Fitting an antibody to a HigA family antidote protein

How can an antibody cover exposed tyrosines and leucines while also satisfying the arginines, glutamates and polar backbone around them? That is the problem posed by this largely helical site on a HigA family addiction module antidote protein from Verrucomicrobiota. All structures and outcomes here are computed, not measured.

Target: MSQSQTLPAVQHPGSLLKEGIDAYGITQYRLGKDLHIAHSTVTGICKGRQSITVPIALKLGKYLNTSAEYWINLQRRHDLETQRDRIASELDAIEPAQMLGCAEDTAAYHRKL

Starting antibody Fv: VH: QVQLVQSGAEVKKPGSSVKVSCKASGGTLVYSPVSWVRQAPGQGLEWMGWIIIFVEHTNYAQKFQGRVIITADESSNTAYMELNSLKSEDTAVYYCAKNDDDNLAKINFFNHFLLHIWGQGTMVTVSS VL: DIVLTQTPLSLPVSLGDQASISCRSSQSLVNIRGDTILHWYLQKPGQSPKLLIYKVSNRASGVPDRFSGSGSGTDFTLKISRVEAEDLGVYFCSQSLTPTSLTFGAGTKLELK

Predicted starting complex, target first:
């Protein structure tokens, strides 16, 4: 019950990037210069207006000594949770394929490995 | 105050596998790295790898790459470490450990790898 | 991997002595922000390790001020101004400069003469 106040399900990864570089004294201008990314792109990411793309995730991974996958997975989690909420009614209207006789494909689709 | 509670001691034969669990109470494992560190009897500490559950991302120490699998279950607030192809040299106490920051909004990469909170350890004995 | 070399491996003391433990890194532990990512842990007999000092000189919560850390670059020192019985155990230096490799020194056993 009280967990509903902890945070929105997923924060935009750009805001996490902004908090991280602010804490380490790296300006958005310096980030753009060092990574060869247009300042407007850096600002757009940090404001949550633009996604962290794979090329940017690769650059961030090297620059910040993370991995590219760290940033890609943050972006994926955010997009998935945001879209799940946005289209919840649409999803509720979709029937699983096994009601249409595609059980083998459905079983492979639901595998969680 | 977050506490990490690990599964009980295990005795294993060479060539088998072991899976150790690490459950958090009083806080969450989900948002910051959970590391696995082992200590052979009378020896030092050896980092094995970590998982960040929220983003489904793992990293393994080179020595254990291919033998260790670190997983988790977000809903049960539990991390797992599986070590395969056990040898007698794998006899050790296995610890889970994490930083004390479980704030989702603050995935601070440079501070998340301090090992502030440690589980009680799980003795794994590998003998024929 | 970054190798941390501790000396001595065993340090016999009398209670009340000053103790000094050295840790040398195979490479610089300075990150892009200028922080030096070297830590100290204490493992008392029969216990899990506990964080003692982080980022060279910062005492973790509840650590007495008789513990101090110093150093720069690749050479680091932990000092205990007056050893007490509760300080006995094994001291490990550790680095976490990158998320891809965390390493520990071999340990220094602080023990009574």
């Amino acid at each position: 019950m009280s967990q509903s106040q902890t945070l929105p399900a997923v924060q935009h990864p750009g805001s996490l990037l902004k908090e991280g570089i602010d804490a380490y004294g790296i300006t958005q201008y310096r980030l753009g210069k060092d990574l060869h990314i247009a300042h407007s792109t850096v600002t757009g990411i940090c404001k949550g207006r633009q996604s962290i793309t794979v090329p940017i995730a690769l650059k961030l991974g090297k620059y910040l000594n993370t991995s590219a996958e760290y940033w890609i997975n943050l972006q994926r989690r955010h997009d998935l949770e945001t879209q799940r909420d946005r289209i919840a009614s649409e999803l509720d209207a979709i029937e699983p394929a096994q009601m249409l006789g595609c059980a083998e494909d459905t079983a492979a689709y639901h595998r969680k490995l | 105050q977050v506490q990490l509670v690990q599964s009980g001691a295990e005795v294993k034969k060479p060539g088998s596998s072991v899976k150790v669990s690490c459950k958090a109470s009083g806080g969450t494992l989900v948002y910051s790295p959970v590391s696995w560190v082992r200590q052979a009897p009378g020896q030092g500490l050896e980092w094995m790898g970590w998982i960040i559950i929220f983003v489904e991302h793992t990293n393994y120490a080179q020595k254990f790459q291919g033998r260790v699998i670190i997983t988790a279950d977000e809903s049960s607030n539990t991390a797992y470490m599986e070590l395969n192809s056990l040898k007698s040299e794998d006899t050790a106490v296995y610890y889970c450990a994490k930083n004390d920051d479980d704030n989702l909004a603050k995935i601070n990469f440079f501070n998340h790898f301090l090992l502030h909170i440690w589980g009680q350890g799980t003795m794994v004995t590998v003998s024929s | 991997d970054i190798v941390l070399t501790q000396t001595p491996l065993s340090l016999p003391v009398s209670l009340g002595d000053q103790a000094s433990i050295s840790c040398r890194s195979s490479q610089s532990l300075v990150n892009i922000r200028g922080d030096t990512i070297l830590h100290w842990y204490l493992q008392k007999p029969g216990q899990s390790p506990k964080l003692l000092i982080y980022k060279v000189s910062n005492r973790a919560s509840g650590v007495p001020d008789r513990f101090s850390g110093s150093g720069s670059g690749t050479d680091f020192t932990l000092k205990i101004s007056r050893v007490e019985a509760e300080d006995l155990g094994v001291y490990f230096c550790s680095q976490s400069l990158t998320p891809t490799s965390l390493t520990f020194g071999a340990g220094t056993k602080l023990e009574l003469k």

Numbering is sequential along each chain. Initially, heavy-chain CDR-H2 lies along target Y70, N73, L74 and R77, and CDR-H3 reaches target Y24, L64, T66 and Y70. Heavy-chain E56 and E74 form salt bridges with target R76 and R77, respectively.

Round 1. What follows from heavy-chain F54→Q + H57→Q? In CDR-H2, F54 rests against target V10, L74 and R77, while H57 hydrogen-bonds to target S67 and touches Y70.

Prediction: Affinity is expected to decrease, so the starting design stays. The complex cannot be modelled reliably. Flexible amides may be poor substitutes for rings here, though either mutation could be responsible.

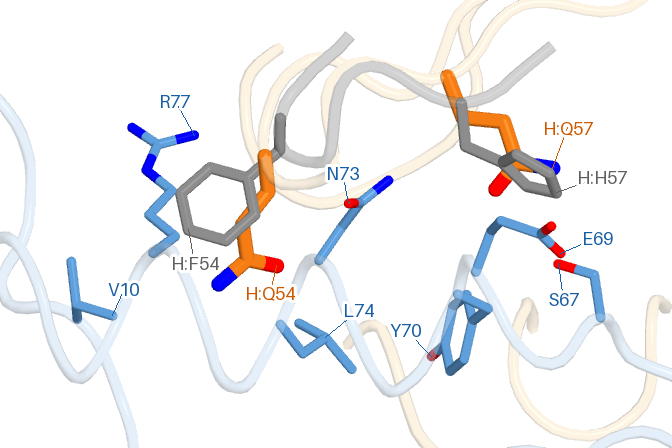
Heavy-chain F54→Q + H57→Q near target S67, Y70, L74 and R77, with old side chains gray, new ones orange and target residues blue. In every panel, a dashed line is a polar contact in that particular model; the text follows the consensus of the predictions, so the two can differ.

Round 2. How does heavy-chain L104→F + light-chain R33→V fare? L104, in CDR-H3, grazes target L7, P8, A9 and L16. R33, in CDR-L1, lies against target A23 and Y24 and hydrogen-bonds to the A23 backbone.

Prediction: The calculation disfavors the pair, which is dropped. No dependable binding arrangement emerges. Valine lacks arginine's reach and side-chain hydrogen bonding, and phenylalanine may fit less easily than leucine.

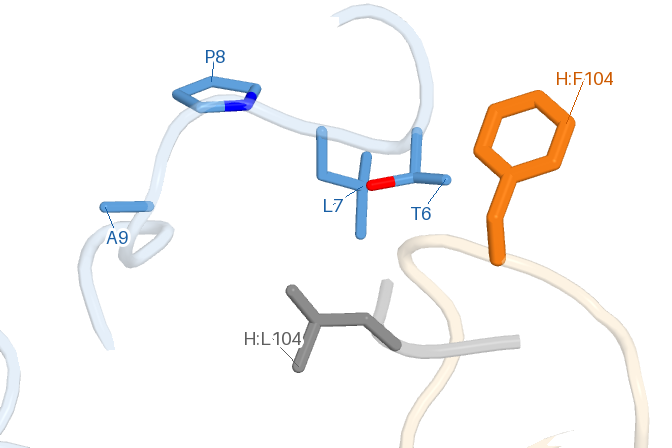
Heavy-chain L104→F, overlaid on the earlier pose, beside target L7, P8 and A9.

Round 3. What about heavy-chain A105→R + light-chain T98→S? A105, in CDR-H3, only brushes target Q11, L16 and E19, as T98 in CDR-L3 does target N65.

Prediction: The pair is predicted to be tolerated but brings no gain and is not kept. R105 skims target Q11 and E19 without forming a salt bridge, and S98 still brushes N65. Both probably remain too peripheral to matter.

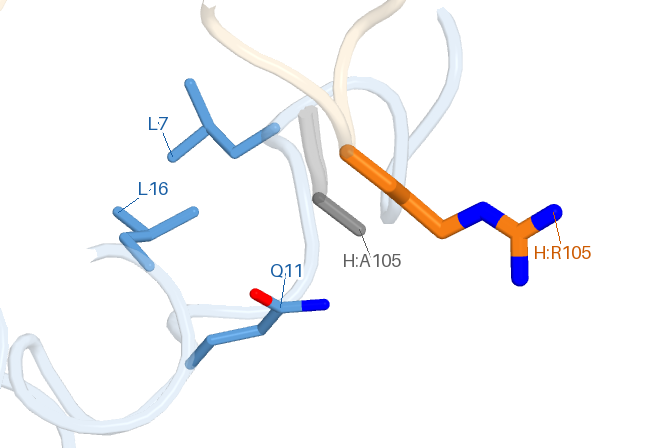
Heavy-chain A105→R with target L7, Q11 and L16.

Round 4. What does heavy-chain F54→Y + I107→P do? F54 contacts target V10, L74 and R77, and I107 in CDR-H3 leans on target Y70.

Prediction: Predicted affinity increases, and both mutations are carried forward. Y54 keeps the packing and backbone hydrogen bond with target R77, while P107 touches target W71 as well as Y70. Proline sits well against aromatic rings and may stiffen the loop, but its contribution is not isolated.

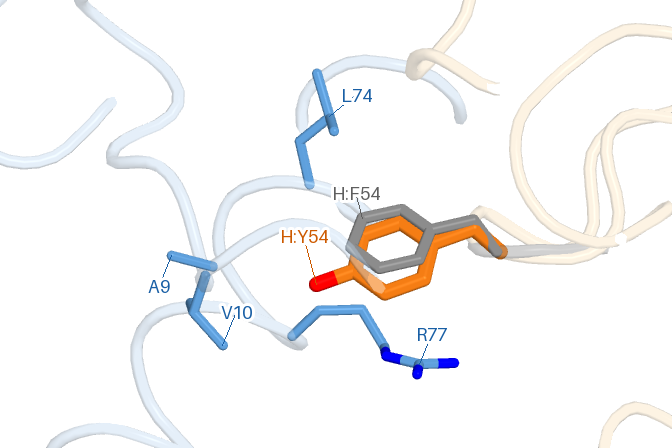
Heavy-chain F54→Y with target V10, L74 and R77.

Round 5. Where does heavy-chain H57→D + N108→G + light-chain R33→K lead? H57 contacts target S67 and Y70, and R33 target A23 and Y24. N108, in CDR-H3, hydrogen-bonds to target Y24 and the L64 backbone.

Prediction: Computed affinity is about unchanged, so the round 4 design stays. D57 retains the S67 bond, K33 touches only Y24, and G108 makes no lasting contact. A new backbone hydrogen bond from heavy-chain F110 to target Y24 may offset the losses.

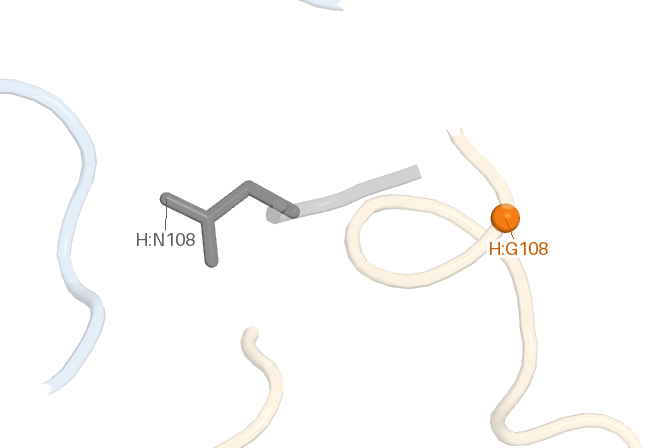
Heavy-chain N108→G, with the old binder overlaid on the new pose and no target residue near enough to draw.

Round 6. What happens with heavy-chain H57→D + N108→Y? Again, H57 meets target S67 and Y70, and N108 bonds to target Y24 and L64.

Prediction: This variant is expected to be a stronger binder and becomes the best design so far. The antibody repositions: D57 holds S67, Y108 lies against target T66 and Y70, and heavy-chain F110 reaches target A23. Comparison with round 5 suggests that a ring at 108 adds useful packing, although light-chain position 33 also differs.

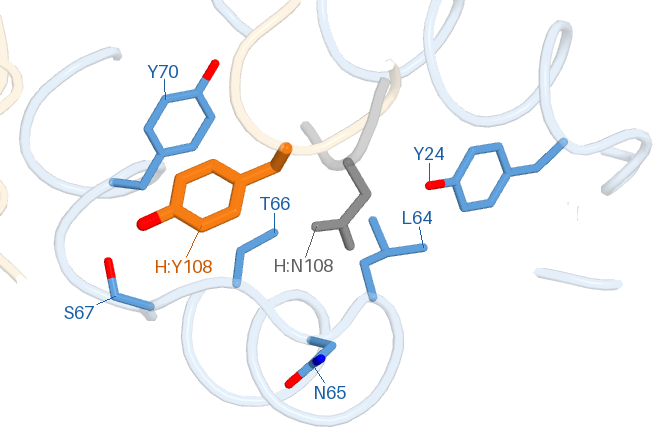
Heavy-chain N108→Y among target Y24, T66, S67 and Y70.

Round 7. What is the effect of heavy-chain D57→P + A105→I? D57 hydrogen-bonds to target S67, and A105 lies at the fringe of target L16 and E19.

Prediction: The pair is predicted to be severely damaging and is discarded. Its placement on the target is uncertain. Proline cannot reproduce aspartate's side-chain hydrogen bond and may distort CDR-H2, while branched isoleucine could disturb CDR-H3.

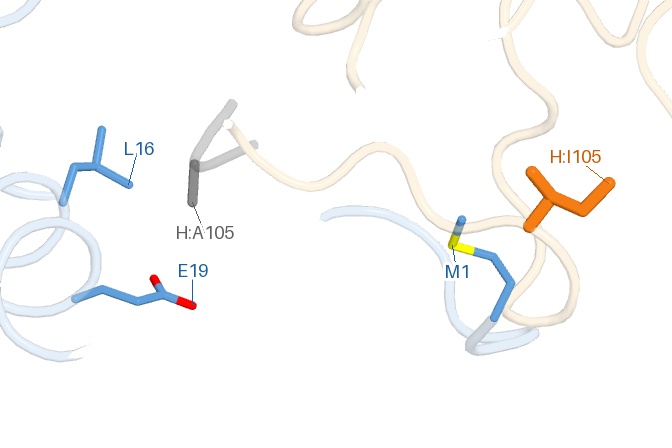
Heavy-chain A105→I, overlaid on the earlier pose, near target L16 and E19.

Round 8. How does heavy-chain Y54→W + D102→Q + F109→L compare? Y54 contacts target L74 and R77. In CDR-H3, D102 grazes target T6, and F109 now nestles among target G20, Y24, L64 and W71.

Prediction: Predicted affinity decreases sharply, and the round 6 design stays. The binder shifts. W54 keeps R77 and reaches target E81 but leaves L74, Q102 has no persistent partner, and L109 merely brushes target T66. Heavy-chain L104 also loses its backbone hydrogen bond to target Y70. Vacating the F109 pocket is a plausible main cost.

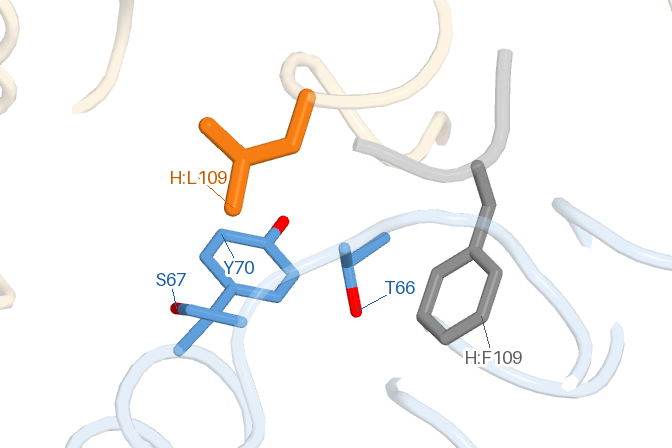
Heavy-chain F109→L, with the old binder overlaid on the new pose, near target T66, S67 and Y70.

Round 9. What comes of heavy-chain V30→I + K106→S? Neither V30 in CDR-H1 nor K106 in CDR-H3 consistently touches the target.

Prediction: The pair is computed to be favorable and is retained. The new residues make no steady contact either, so local contacts do not explain the gain. Elsewhere, heavy-chain N103 gains a hydrogen bond to target E19 and heavy-chain H112 meets target Y24, perhaps through a change in loop shape.

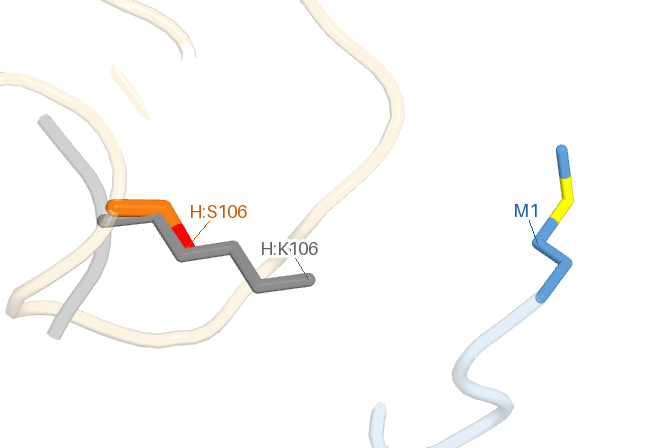
Heavy-chain K106→S with target M1.

Round 10. What of heavy-chain G26→F + Y54→L + Y108→H? G26, in CDR-H1, has no regular target partner, and Y54 holds target R77. Y108 covers target T66 and Y70 and hydrogen-bonds with Y24 and the S67 backbone.

Prediction: The calculation strongly disfavors this set, leaving the round 9 design in place. No trustworthy pose results. Replacing both tyrosines may remove too much packing surface, and losing glycine could strain CDR-H1.

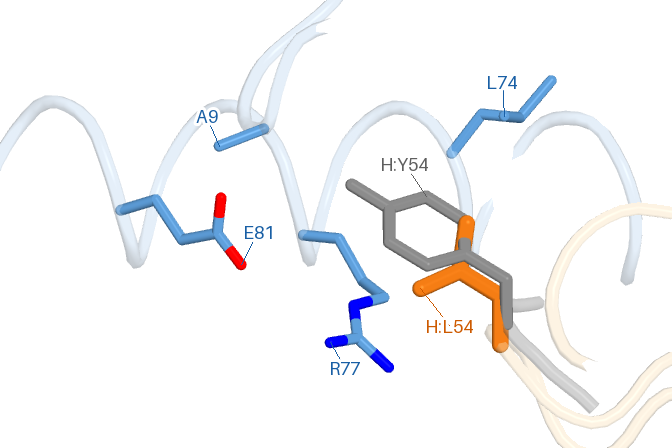
Heavy-chain Y54→L, overlaid on the earlier pose, near target L74, R77 and E81.

Round 11. What does heavy-chain Y31→F + D57→R bring? Y31, in CDR-H1, lacks a stable target contact, whereas D57 bonds to target S67 and touches Y70.

Prediction: A much weaker binder is expected, and neither mutation is kept. The modelled complex is too uncertain to show contacts. Arginine's length and positive charge may not suit a position served by compact histidine or aspartate, though Y31→F cannot be cleared.

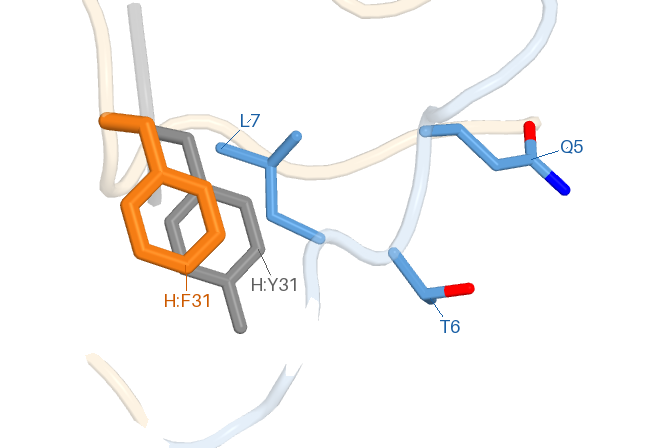
Heavy-chain Y31→F, overlaid on the earlier pose, beside target Q5, T6 and L7.

Round 12. How does heavy-chain L104→F + light-chain I32→Y turn out? L104 now touches target L16, and its backbone hydrogen-bonds to Y70. I32, in CDR-L1, rests on target Y24.

Prediction: The pair is computed to be unfavorable and is set aside. F104 touches target L16, Y70 and L74, and Y32 touches A23 and Y24, but the antibody moves. Although heavy-chain S106 gains a hydrogen bond to target Y70, those from heavy-chain 104 to Y70, heavy-chain N103 to E19 and light-chain R33 to A23 disappear. The larger rings seem to add packing at the expense of polar fit.

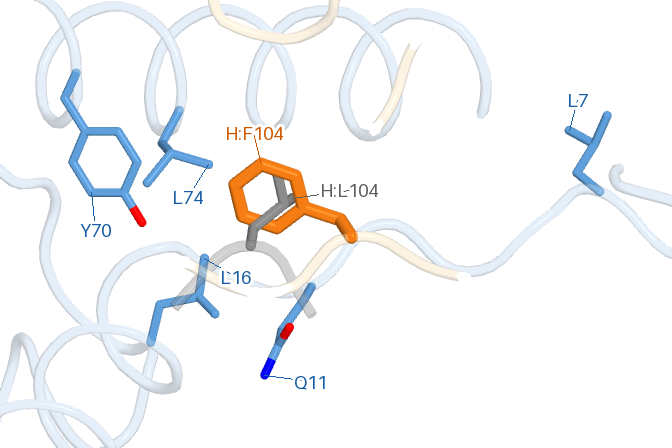
Heavy-chain L104→F with target L16, Y70 and L74.

Round 13. What results from heavy-chain F109→Y + light-chain P99→L? F109 sits among target G20, Y24, L64 and W71, and P99 in CDR-L3 touches target N65.

Prediction: Modelled affinity decreases steeply, so the round 9 design stands. In a shifted pose, Y109 moves to target E19 and A23, L99 loses contact, and heavy-chain Y108 gives up its Y24 bond and Y70 packing. The pocket may not accommodate a hydroxyl. Together with round 8, this suggests a preference for phenylalanine, though neither round changes it alone.

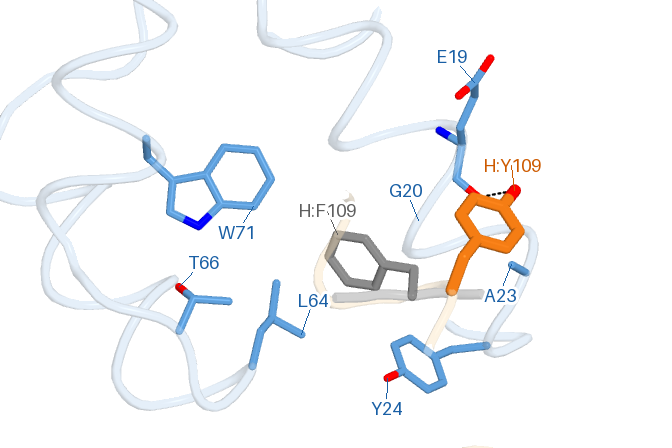
Heavy-chain F109→Y with target E19, A23, Y24, L64 and W71.

Round 14. What follows from heavy-chain V55→A + light-chain N31→D + V56→A? V55, in CDR-H2, touches target N73 and L74, with a backbone hydrogen bond to N73. Light-chain N31 (CDR-L1) grazes target Y24, and V56 (CDR-L2) has no steady partner.

Prediction: The set is predicted to be advantageous and is adopted. A55 keeps the N73 bond and L74 contact, while neither new light-chain residue engages the target. Heavy-chain E56 gains a backbone bond to N73 and Y54 regains L74, although heavy-chain H112 leaves target Y24 and light-chain R33 loses its A23 bond. Alanine may let CDR-H2 settle closer, but the light-chain mutations could contribute.

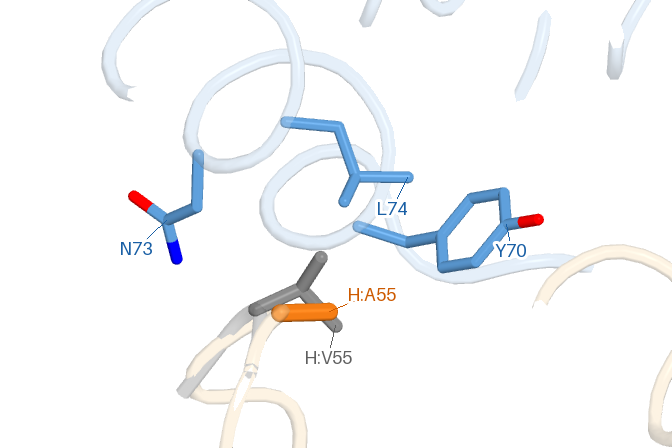
Heavy-chain V55→A with target Y70, N73 and L74.

The round 14 design is the best overall, with a confidently modelled interface and far higher predicted affinity than the start. It carries heavy-chain V30→I + F54→Y + V55→A + H57→D + K106→S + I107→P + N108→Y and light-chain N31→D + V56→A.

Final design: VH: QVQLVQSGAEVKKPGSSVKVSCKASGGTLIYSPVSWVRQAPGQGLEWMGWIIIYAEDTNYAQKFQGRVIITADESSNTAYMELNSLKSEDTAVYYCAKNDDDNLASPYFFNHFLLHIWGQGTMVTVSS VL: DIVLTQTPLSLPVSLGDQASISCRSSQSLVDIRGDTILHWYLQKPGQSPKLLIYKASNRASGVPDRFSGSGSGTDFTLKISRVEAEDLGVYFCSQSLTPTSLTFGAGTKLELK

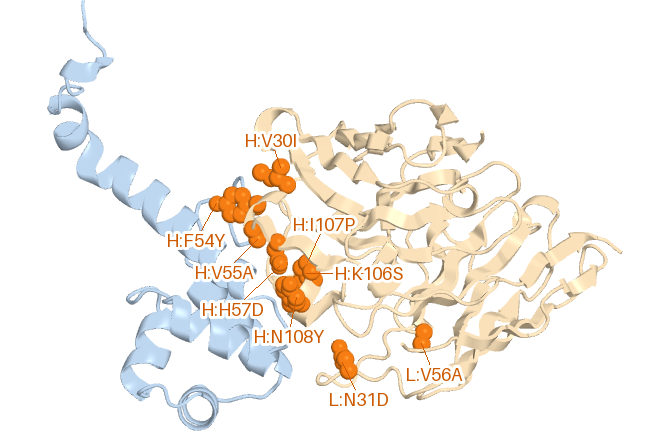
The final complex, with the target pale blue, the binder pale orange and side chains that differ from the start as orange spheres.

What does this target want? In CDR-H3, the predictions favor heavy-chain phenylalanine at 109 among target G20, Y24, L64 and W71, tyrosine at 108 over T66 and Y70, and leucine at 104 against L16. In CDR-H2, they favor tyrosine at 54 against target L74 and R77, a small residue at 55 with backbone bonding to N73, and a compact hydrogen-bonding side chain at 57 for S67. Heavy-chain glutamates 56 and 74 pair with target R76 and R77, while light-chain I32, R33 and P99 cover the edge at target A23, Y24 and N65.

With the caution that every mutation is tested in combination, the predictions argue against replacing heavy-chain F109 or light-chain P99. On the heavy chain, they also disfavor phenylalanine at 104, glutamine, leucine or tryptophan at 54, and glutamine, proline or arginine at 57.